# Editing a nanobody against a DUF2622 domain-containing protein

The target is a DUF2622 domain-containing protein from Pseudomonadota, possibly just one domain of it, and the binder is a 116-residue nanobody. All structures and binding effects here are computed estimates that experiments would have to confirm.

Target sequence: MASFTVRIVLKDGDWDDYEKLYARMEMKGFSKEIEGSSGQVYELPDAEYIFDGAATREDVFEKAKAAAGGVGPKYSILVTESKGRTWCGLEKA

Starting design: QLQLVESGGGLVQAGGSMRLSCAASGSISGYVMGWHRQAPGKQRELVAAIFLGVTEYDDSVKGRFTISRDNTKNTVYLQMNSLKVEDTAVYYCARKSPGSTEYDYWGQGTQVTVSS

Folding the sequences together gives this model.
């Protein structure tokens, strides 16, 4: 059971492109939400997602690439295996 | 508790068409909806999914199957065209909450049998 943070940037993407990306990421098991220790759920910063599961970093990258590749614009993807996350200032979900 | 009920399955000749329906007892708006299938002796696999007007399909069904939804009727559809014997399976409707990694509500399934 591993946790991953994924950042995806769409080159010259607009709001509609990022909404499409979000829908495709959700359909592949990614989330733009994160739960704090209190149970409060927050939205991750724009263009950031998490994936939790029995997967390798390479598996997660291929899933994210498939999601981004269906949107239209050129894209960049960074996948990081996360041992933990700390944040402030995120919007409550 | 949300209930999902599939209908529309049956026997159809290869090359034919069939439309499956999934009636939900509650709202499906704002959720990922998917059709899965399980052929005898095989693992259940995602066939098609729809969320926020965006659709995804397994490569084996692209161009032949179309998922759609009617949120006012809380119903999801799967239009299956150009059916092949290998499409024979029990088809399940499922719902996934955004943020979840798994589908958490499942229908009982409807059998689709494609004869050659």
């Amino acid at each position: 059971m591993a946790s991953f943070t994924v950042r995806i940037v769409l080159k010259d993407g607009d709001w509609d492109d990022y909404e499409k990306l979000y829908a495709r990421m959700e359909m592949k098991g990614f989330s733009k939400e994160i739960e704090g220790s209190s149970g409060q759920v927050y939205e991750l910063p724009d263009a950031e997602y998490i994936f939790d599961g029995a997967a390798t970093r390479e598996d997660v990258f291929e899933k994210a690439k498939a999601a981004a590749g269906g949107v239209g614009p050129k894209y960049s993807i960074l996948v990081t295996e996360s041992k933990g996350r700390t944040w402030c200032g995120l919007e409550k979900a | 508790q949300l209930q999902l009920v599939e209908s529309g399955g049956g026997l159809v000749q290869a090359g034919g068409s069939m439309r499956l329906s999934c009636a939900a007892s509650g709202s499906i708006s704002g959720y990922v909806m998917g059709w899965h299938r399980q052929a005898p002796g095989k693992q259940r696999e995602l066939v098609a999914a729809i969320f926020l007007g965006v659709t995804e399909y397994d490569d084996s069904v692209k161009g032949r199957f179309t998922i759609s939804r009617d949120n006012t009727k809380n119903t999801v559809y799967l239009q299956m065209n150009s059916l092949k014997v290998e499409d024979t399976a029990v088809y399940y409707c499922a719902r996934k909450s955004p943020g979840s990694t798994e589908y958490d509500y499942w229908g009982q399934g409807t059998q689709v049998t494609v004869s050659s």

Numbering runs sequentially along each chain, without an antibody numbering scheme.

The starting design sits against a target helix, mainly through CDR2. Binder Phe51 lies across target Tyr22, Ala23, Glu26 and Met27, with binder Leu52 beside it on Tyr22 and Ala23. The binder's Ala49, Val54 and Glu56 gather around Met27, and Glu56 forms a salt bridge with target Arg24. From CDR3, Lys96 and Gly99 make polar contacts with target Glu26. Each step edits the working design, meaning the best one so far.

## 1. Thr101→Ser

The Thr101→Ser variant shows essentially unchanged predicted binding. Either side chain at this CDR3 position only grazes target Gly29 and Asp52, so the threonine methyl seems to contribute little at this stage. The working design keeps Thr101.

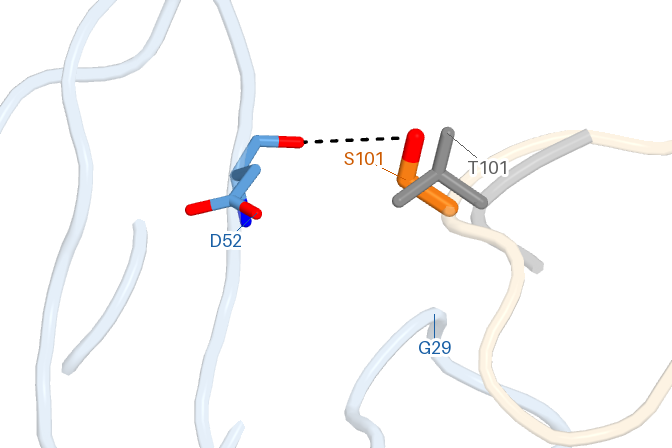
Thr101→Ser near target Gly29 and Asp52, with the old side chain in gray, the new one in orange and target residues in blue. In every panel, a dashed line is a polar contact in that particular model; a bond that most other predictions lack is treated as absent in the text.

## 2. Leu52→Gly

With Leu52→Gly, the binder is predicted to underperform the working design. Leucine rests against target Tyr22 and Ala23, whereas glycine makes no lasting contact. The cost probably comes from lost hydrophobic packing, and perhaps a floppier CDR2. Leu52 stays.

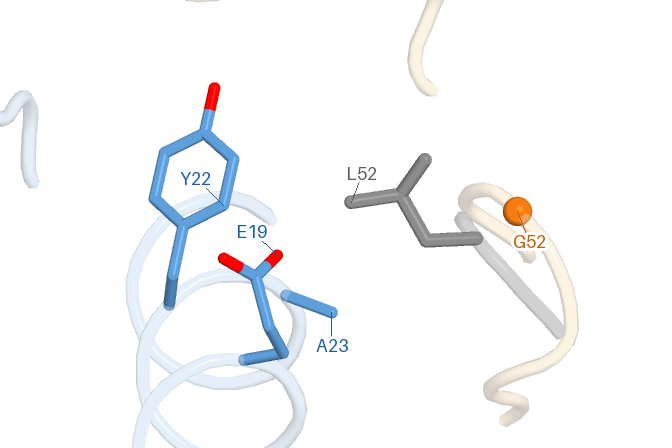
Leu52→Gly with target Glu19, Tyr22 and Ala23.

## 3. Gly99→Arg

Gly99→Arg appears in the model to improve binding to the target. Glycine offers a backbone hydrogen bond to target Glu26. Arginine instead reaches beyond the helix to lie against Ser31, Glu33 and Val41, forming a salt bridge with Glu33.

Binder Thr101 also settles against the target's Phe51, while binder Lys96 loses its hydrogen bond to the Glu26 backbone. The wider footprint and new charge pair seem to outweigh the lost hydrogen bonds, and Arg99 is carried forward.

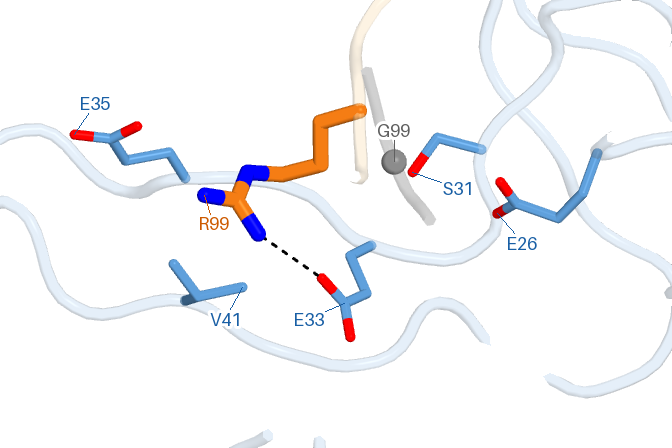
Gly99→Arg with target Glu26, Ser31, Glu33, Glu35 and Val41.

## 4. Val32→Ile

When Val32→Ile is introduced, the modelled complex is much weaker. In the working design this CDR1 valine touches target Glu26 and Met27, as isoleucine does. CDR3 suffers, however: Lys96 loses its salt bridge to Glu26, Arg99 leaves target Val41, and Thr101 leaves target Phe51. The extra carbon may wedge the surfaces apart, and Val32 is retained.

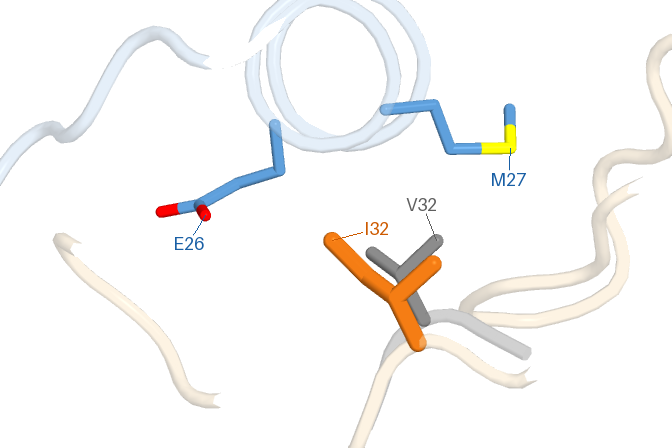
Val32→Ile beside target Glu26 and Met27.

## 5. Glu56→Asp

The Glu56→Asp variant shows better predicted binding. By now this CDR2 glutamate forms salt bridges with target Arg24 and Lys28 and leans on Arg24 and Met27. Aspartate, a methylene shorter, keeps the bridges and the Met27 contact but gives up the packing against Arg24.

No new contact explains the gain, though a shorter side chain may hold the same charge in place with less loss of freedom. Asp56 joins Arg99 in the working design.

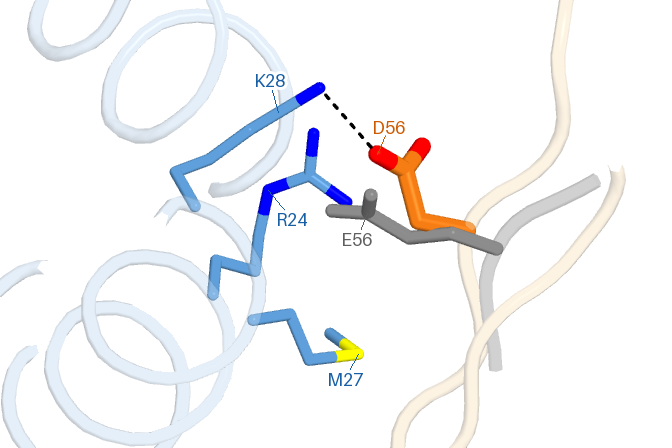
Glu56→Asp with target Arg24, Met27 and Lys28.

## 6. Arg99→Lys

With Arg99→Lys, the binder is expected to fall far short of the working design. Lysine still touches target Glu33, but without the salt bridge or the contacts with Ser31 and Val41. Binder Val54 also leaves target Lys20, and binder Thr101 leaves target Phe51 and Asp52. Positive charge alone seems insufficient, which points to arginine's longer reach and flat guanidinium group. Arg99 stays.

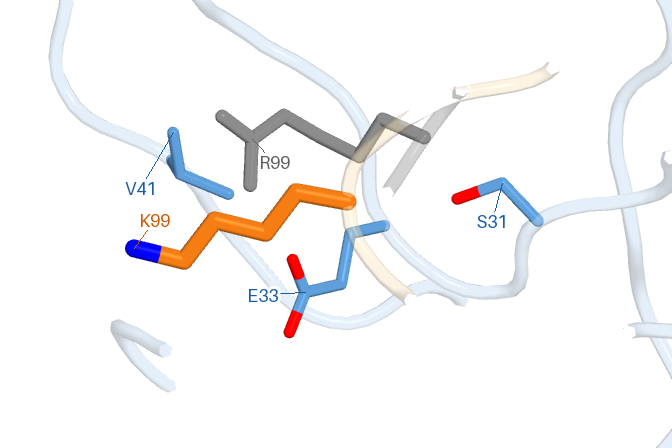
Arg99→Lys with target Ser31, Glu33 and Val41.

## 7. Arg99→Tyr

Arg99→Tyr is predicted to impair binding severely. The ring covers target Glu33 and Val41 but misses Ser31 and cannot form a salt bridge. Binder Thr101 also loses the hydrogen bond it now makes to the backbone of target Asp52. Taken with lysine, this suggests that the site needs shape and charge together, and arginine is kept.

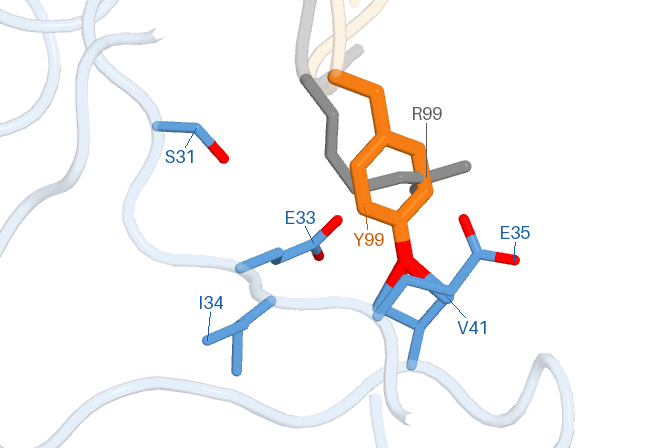
Arg99→Tyr with target Ser31, Glu33, Ile34, Glu35 and Val41.

## 8. Thr101→Asn

When Thr101→Asn is introduced, the computed complex is weaker. Threonine is more engaged than in step 1, lying against target Phe51 and Asp52 and hydrogen bonding to the Asp52 backbone. Asparagine keeps only the Phe51 contact, and binder Arg99 slips off target Val41. The amide probably cannot reproduce the geometry of the hydroxyl. Thr101 remains.

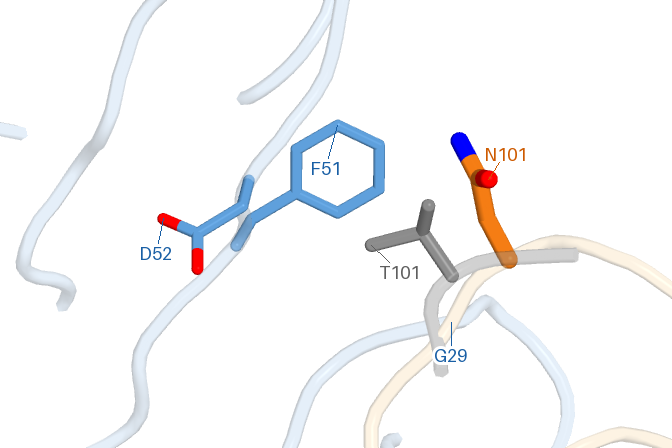
Thr101→Asn with target Gly29, Phe51 and Asp52.

## 9. Ala49→Leu

The Ala49→Leu variant shows far poorer predicted binding. Either residue at this CDR2 position touches target Met27, but with leucine, binder Val32 loses target Glu26, Asp56 loses Met27, and Arg99 loses Val41. Alanine likely leaves room for the methionine, while a larger group props the interface open. Ala49 is kept.

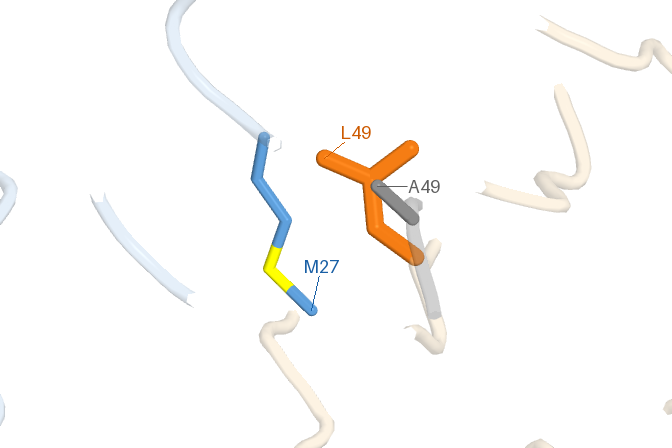
Ala49→Leu beside target Met27.

## 10. Asp56→Trp

With Asp56→Trp, the binder is predicted to do far worse than the working design. The variant cannot be placed reliably on the target, so there are no new contacts to read. Plausibly, the bulky indole fits poorly while also forfeiting the salt bridges to target Arg24 and Lys28. Asp56 stays.

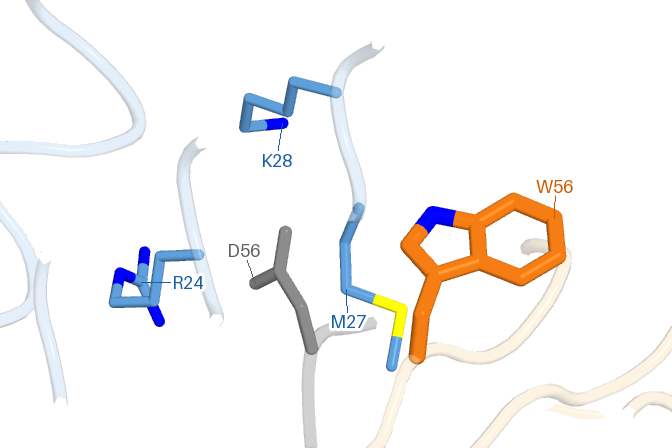
Asp56→Trp with target Arg24, Met27 and Lys28.

## 11. Phe51→Trp

Phe51→Trp in the binder appears to impair modelled binding greatly. Phenylalanine spans target Tyr22, Ala23, Glu26 and Met27, whereas the tryptophan variant has no well-defined binding mode. The larger ring may be too much for this central spot on the helix, though that is only an inference. The binder keeps Phe51.

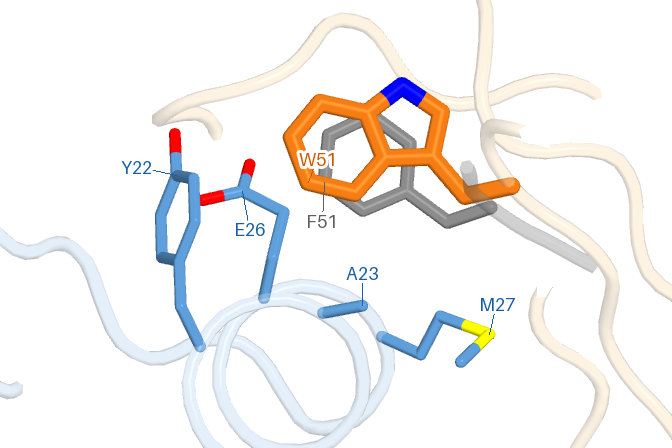
Binder Phe51→Trp with target Tyr22, Ala23, Glu26 and Met27.

## 12. Ser97→Ala

When Ser97→Ala is introduced, the predicted complex is weaker. Neither residue makes a persistent contact with the target, yet binder Thr101 loses its packing and hydrogen bond with target Asp52. The serine hydroxyl may help shape CDR3, so that removing it is felt farther along the loop. Ser97 is retained.

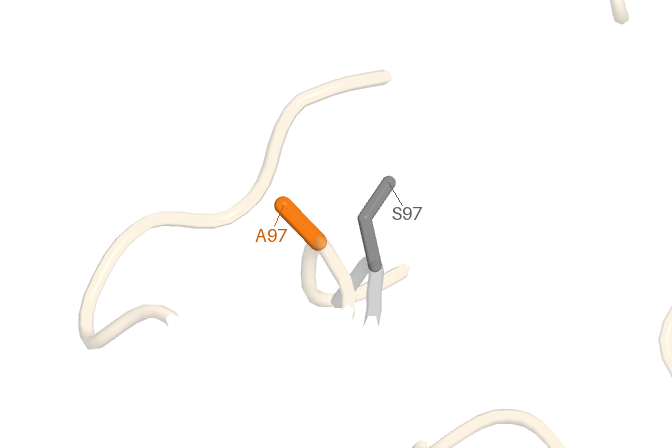
Ser97→Ala, with no target residue near enough to be drawn.

## 13. Ala49→Val

The Ala49→Val variant shows much poorer computed binding. Valine still meets target Met27, but as with leucine, binder Val32 comes off Glu26 and binder Asp56 comes off Met27. The hydrogen bond from binder Thr101 to target Asp52 also goes. Even a modest increase in bulk seems too much here, and alanine stays.

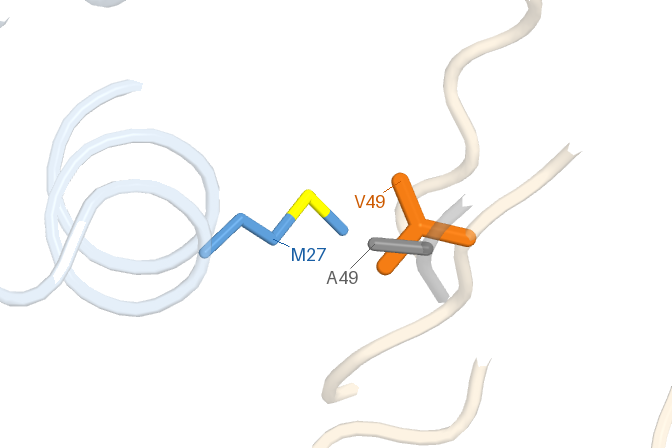
Ala49→Val beside target Met27.

## 14. Leu52→His

With Leu52→His, the binder is expected to underperform the working design. Leucine now rests on target Tyr22, which the more polar histidine only brushes. Together with the glycine result, this suggests that the position earns its place through nonpolar contact with the tyrosine. Leu52 remains.

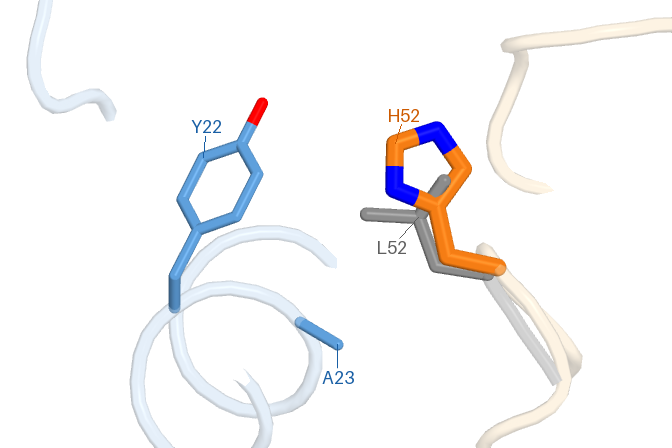
Leu52→His with target Tyr22 and Ala23.

## 15. Asp56→Leu

Asp56→Leu appears to have no clear effect on predicted binding. The salt bridges disappear, but leucine nestles against target Arg24, Met27 and Lys28, whose side chains all offer nonpolar surface. Hydrogen bonds involving backbone atoms also form between binder Thr55 and Arg24, and between binder Lys96 and Arg99 and target Glu26, while binder Thr101 loses its packing against target Asp52.

These changes seem to balance, perhaps because leucine has much the same length and branching as aspartate. With no gain, the working design keeps Asp56.

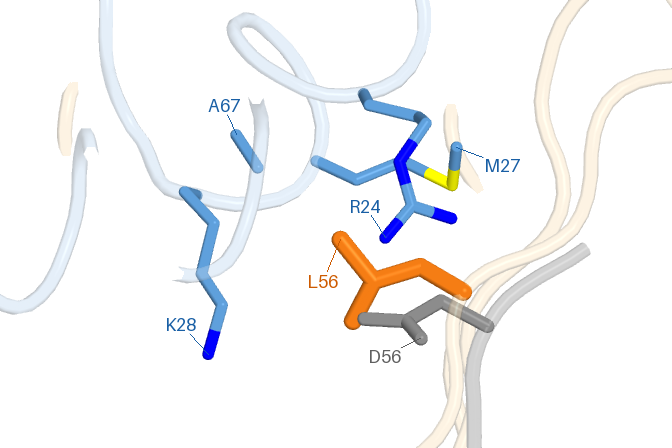
Asp56→Leu with target Arg24, Met27, Lys28 and Ala67.

## 16. Phe51→Val

When Phe51→Val is introduced into the binder, the modelled complex is far weaker. Valine reaches target Ala23 and Met27 but not Tyr22 or Glu26. Around it, binder Leu52 loses Tyr22, Asp56 loses Met27, and Lys96 loses its salt bridge to Glu26. A new contact between binder Thr101 and target Gly29 does not compensate. Since a larger and a smaller residue both fare badly, phenylalanine looks well matched to the space, and it stays.

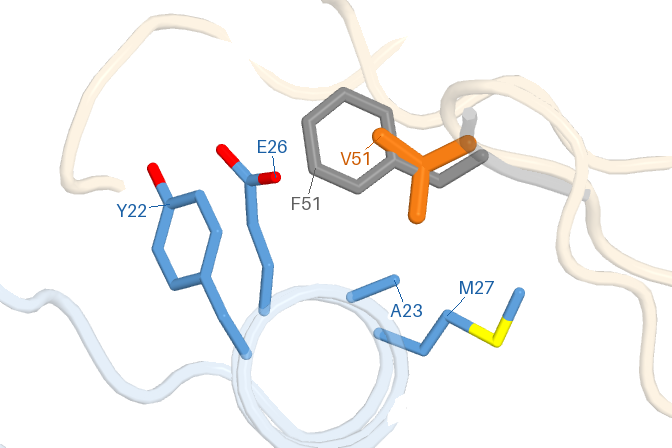
Binder Phe51→Val with target Tyr22, Ala23, Glu26 and Met27.

## 17. Thr55→Tyr

The Thr55→Tyr variant shows poorer predicted binding. Old and new residues alike only skim target Arg24 and Met27, so the contacts do not explain the result. The β-branched threonine may better support the local conformation of CDR2. Thr55 is kept.

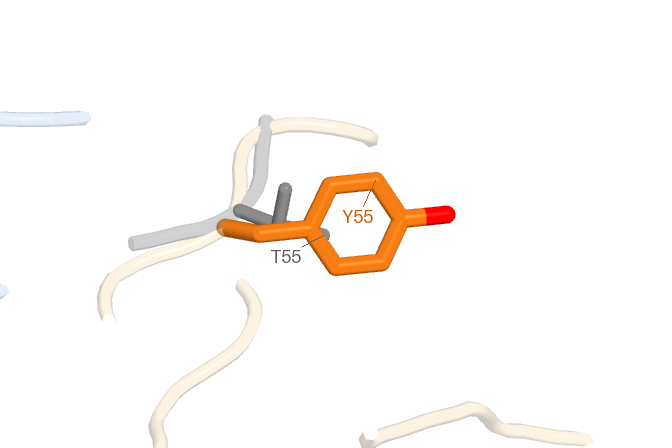
Thr55→Tyr, with no target residue close enough to appear.

## 18. Asp56→Gln

With Asp56→Gln, the binder is predicted to fall far below the working design. No trustworthy arrangement of the complex emerges, so any explanation is tentative. Glutamine has glutamate's length without its charge for target Arg24 and Lys28, and it lacks the nonpolar tip that may let leucine compensate. Asp56 remains.

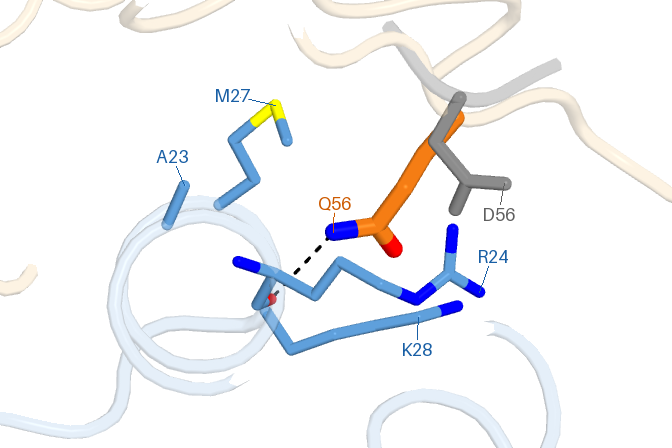
Asp56→Gln with target Ala23, Arg24, Met27 and Lys28.

## 19. Lys96→Phe

Lys96→Phe appears in the model to impair binding sharply. This CDR3 lysine pairs with target Glu26, and with phenylalanine the binder's placement becomes uncertain. Replacing a carboxylate's partner with a rigid nonpolar ring is a likely cause, although charge and shape cannot be separated here. Lys96 stays.

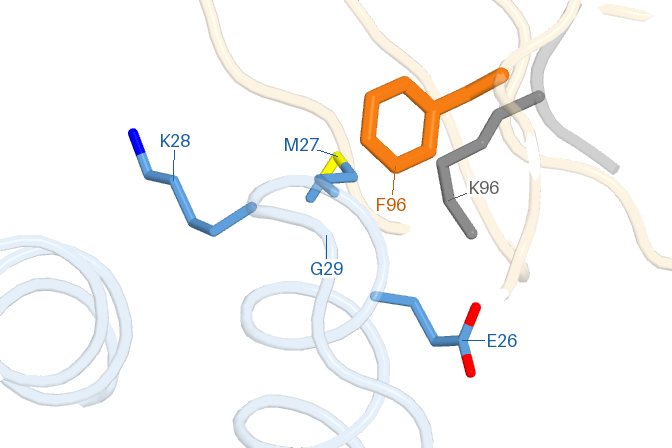
Lys96→Phe with target Glu26, Met27, Lys28 and Gly29.

## The final design

The best design carries Gly99→Arg + Glu56→Asp. It is predicted to bind far better than the start, with moderate confidence in the modelled interface.

Final sequence: QLQLVESGGGLVQAGGSMRLSCAASGSISGYVMGWHRQAPGKQRELVAAIFLGVTDYDDSVKGRFTISRDNTKNTVYLQMNSLKVEDTAVYYCARKSPRSTEYDYWGQGTQVTVSS

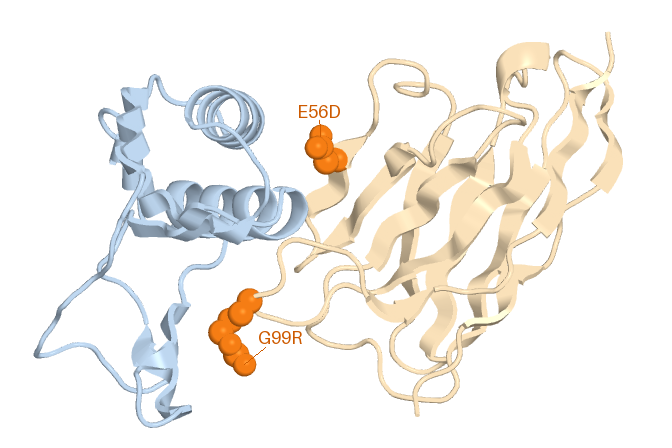
The whole final complex, with the target in pale blue, the binder in pale orange and the changed side chains, Asp56 and Arg99, as orange spheres.

## What this target wants from a binder

The predictions favor a closely fitted nonpolar center against the target helix, around Ala23 and Met27. On the binder, that means phenylalanine at 51, a small alanine at 49 and valine at 32, with Leu52 covering target Tyr22. Binder Val54 completes the patch, though it is never varied.

Around that center, they favor complementary charges: binder Lys96 for target Glu26, Arg99 for target Glu33, and Asp56 for target Arg24 and Lys28. Neither lysine nor tyrosine substitutes for arginine at 99. Position 56 seems to want a compact side chain that either pairs with the charges or packs against their stems, since leucine does about as well as aspartate. In CDR3, Thr101 extends the interface to target Phe51 and Asp52, apparently with indirect help from Ser97.

The predictions argue most strongly against added bulk at binder positions 32 and 49, resizing Phe51, replacing Lys96 or Arg99, and tryptophan or glutamine at 56. Residues with little direct contact, such as Thr55 and Ser97, also deserve caution, since editing them can still cost predicted binding.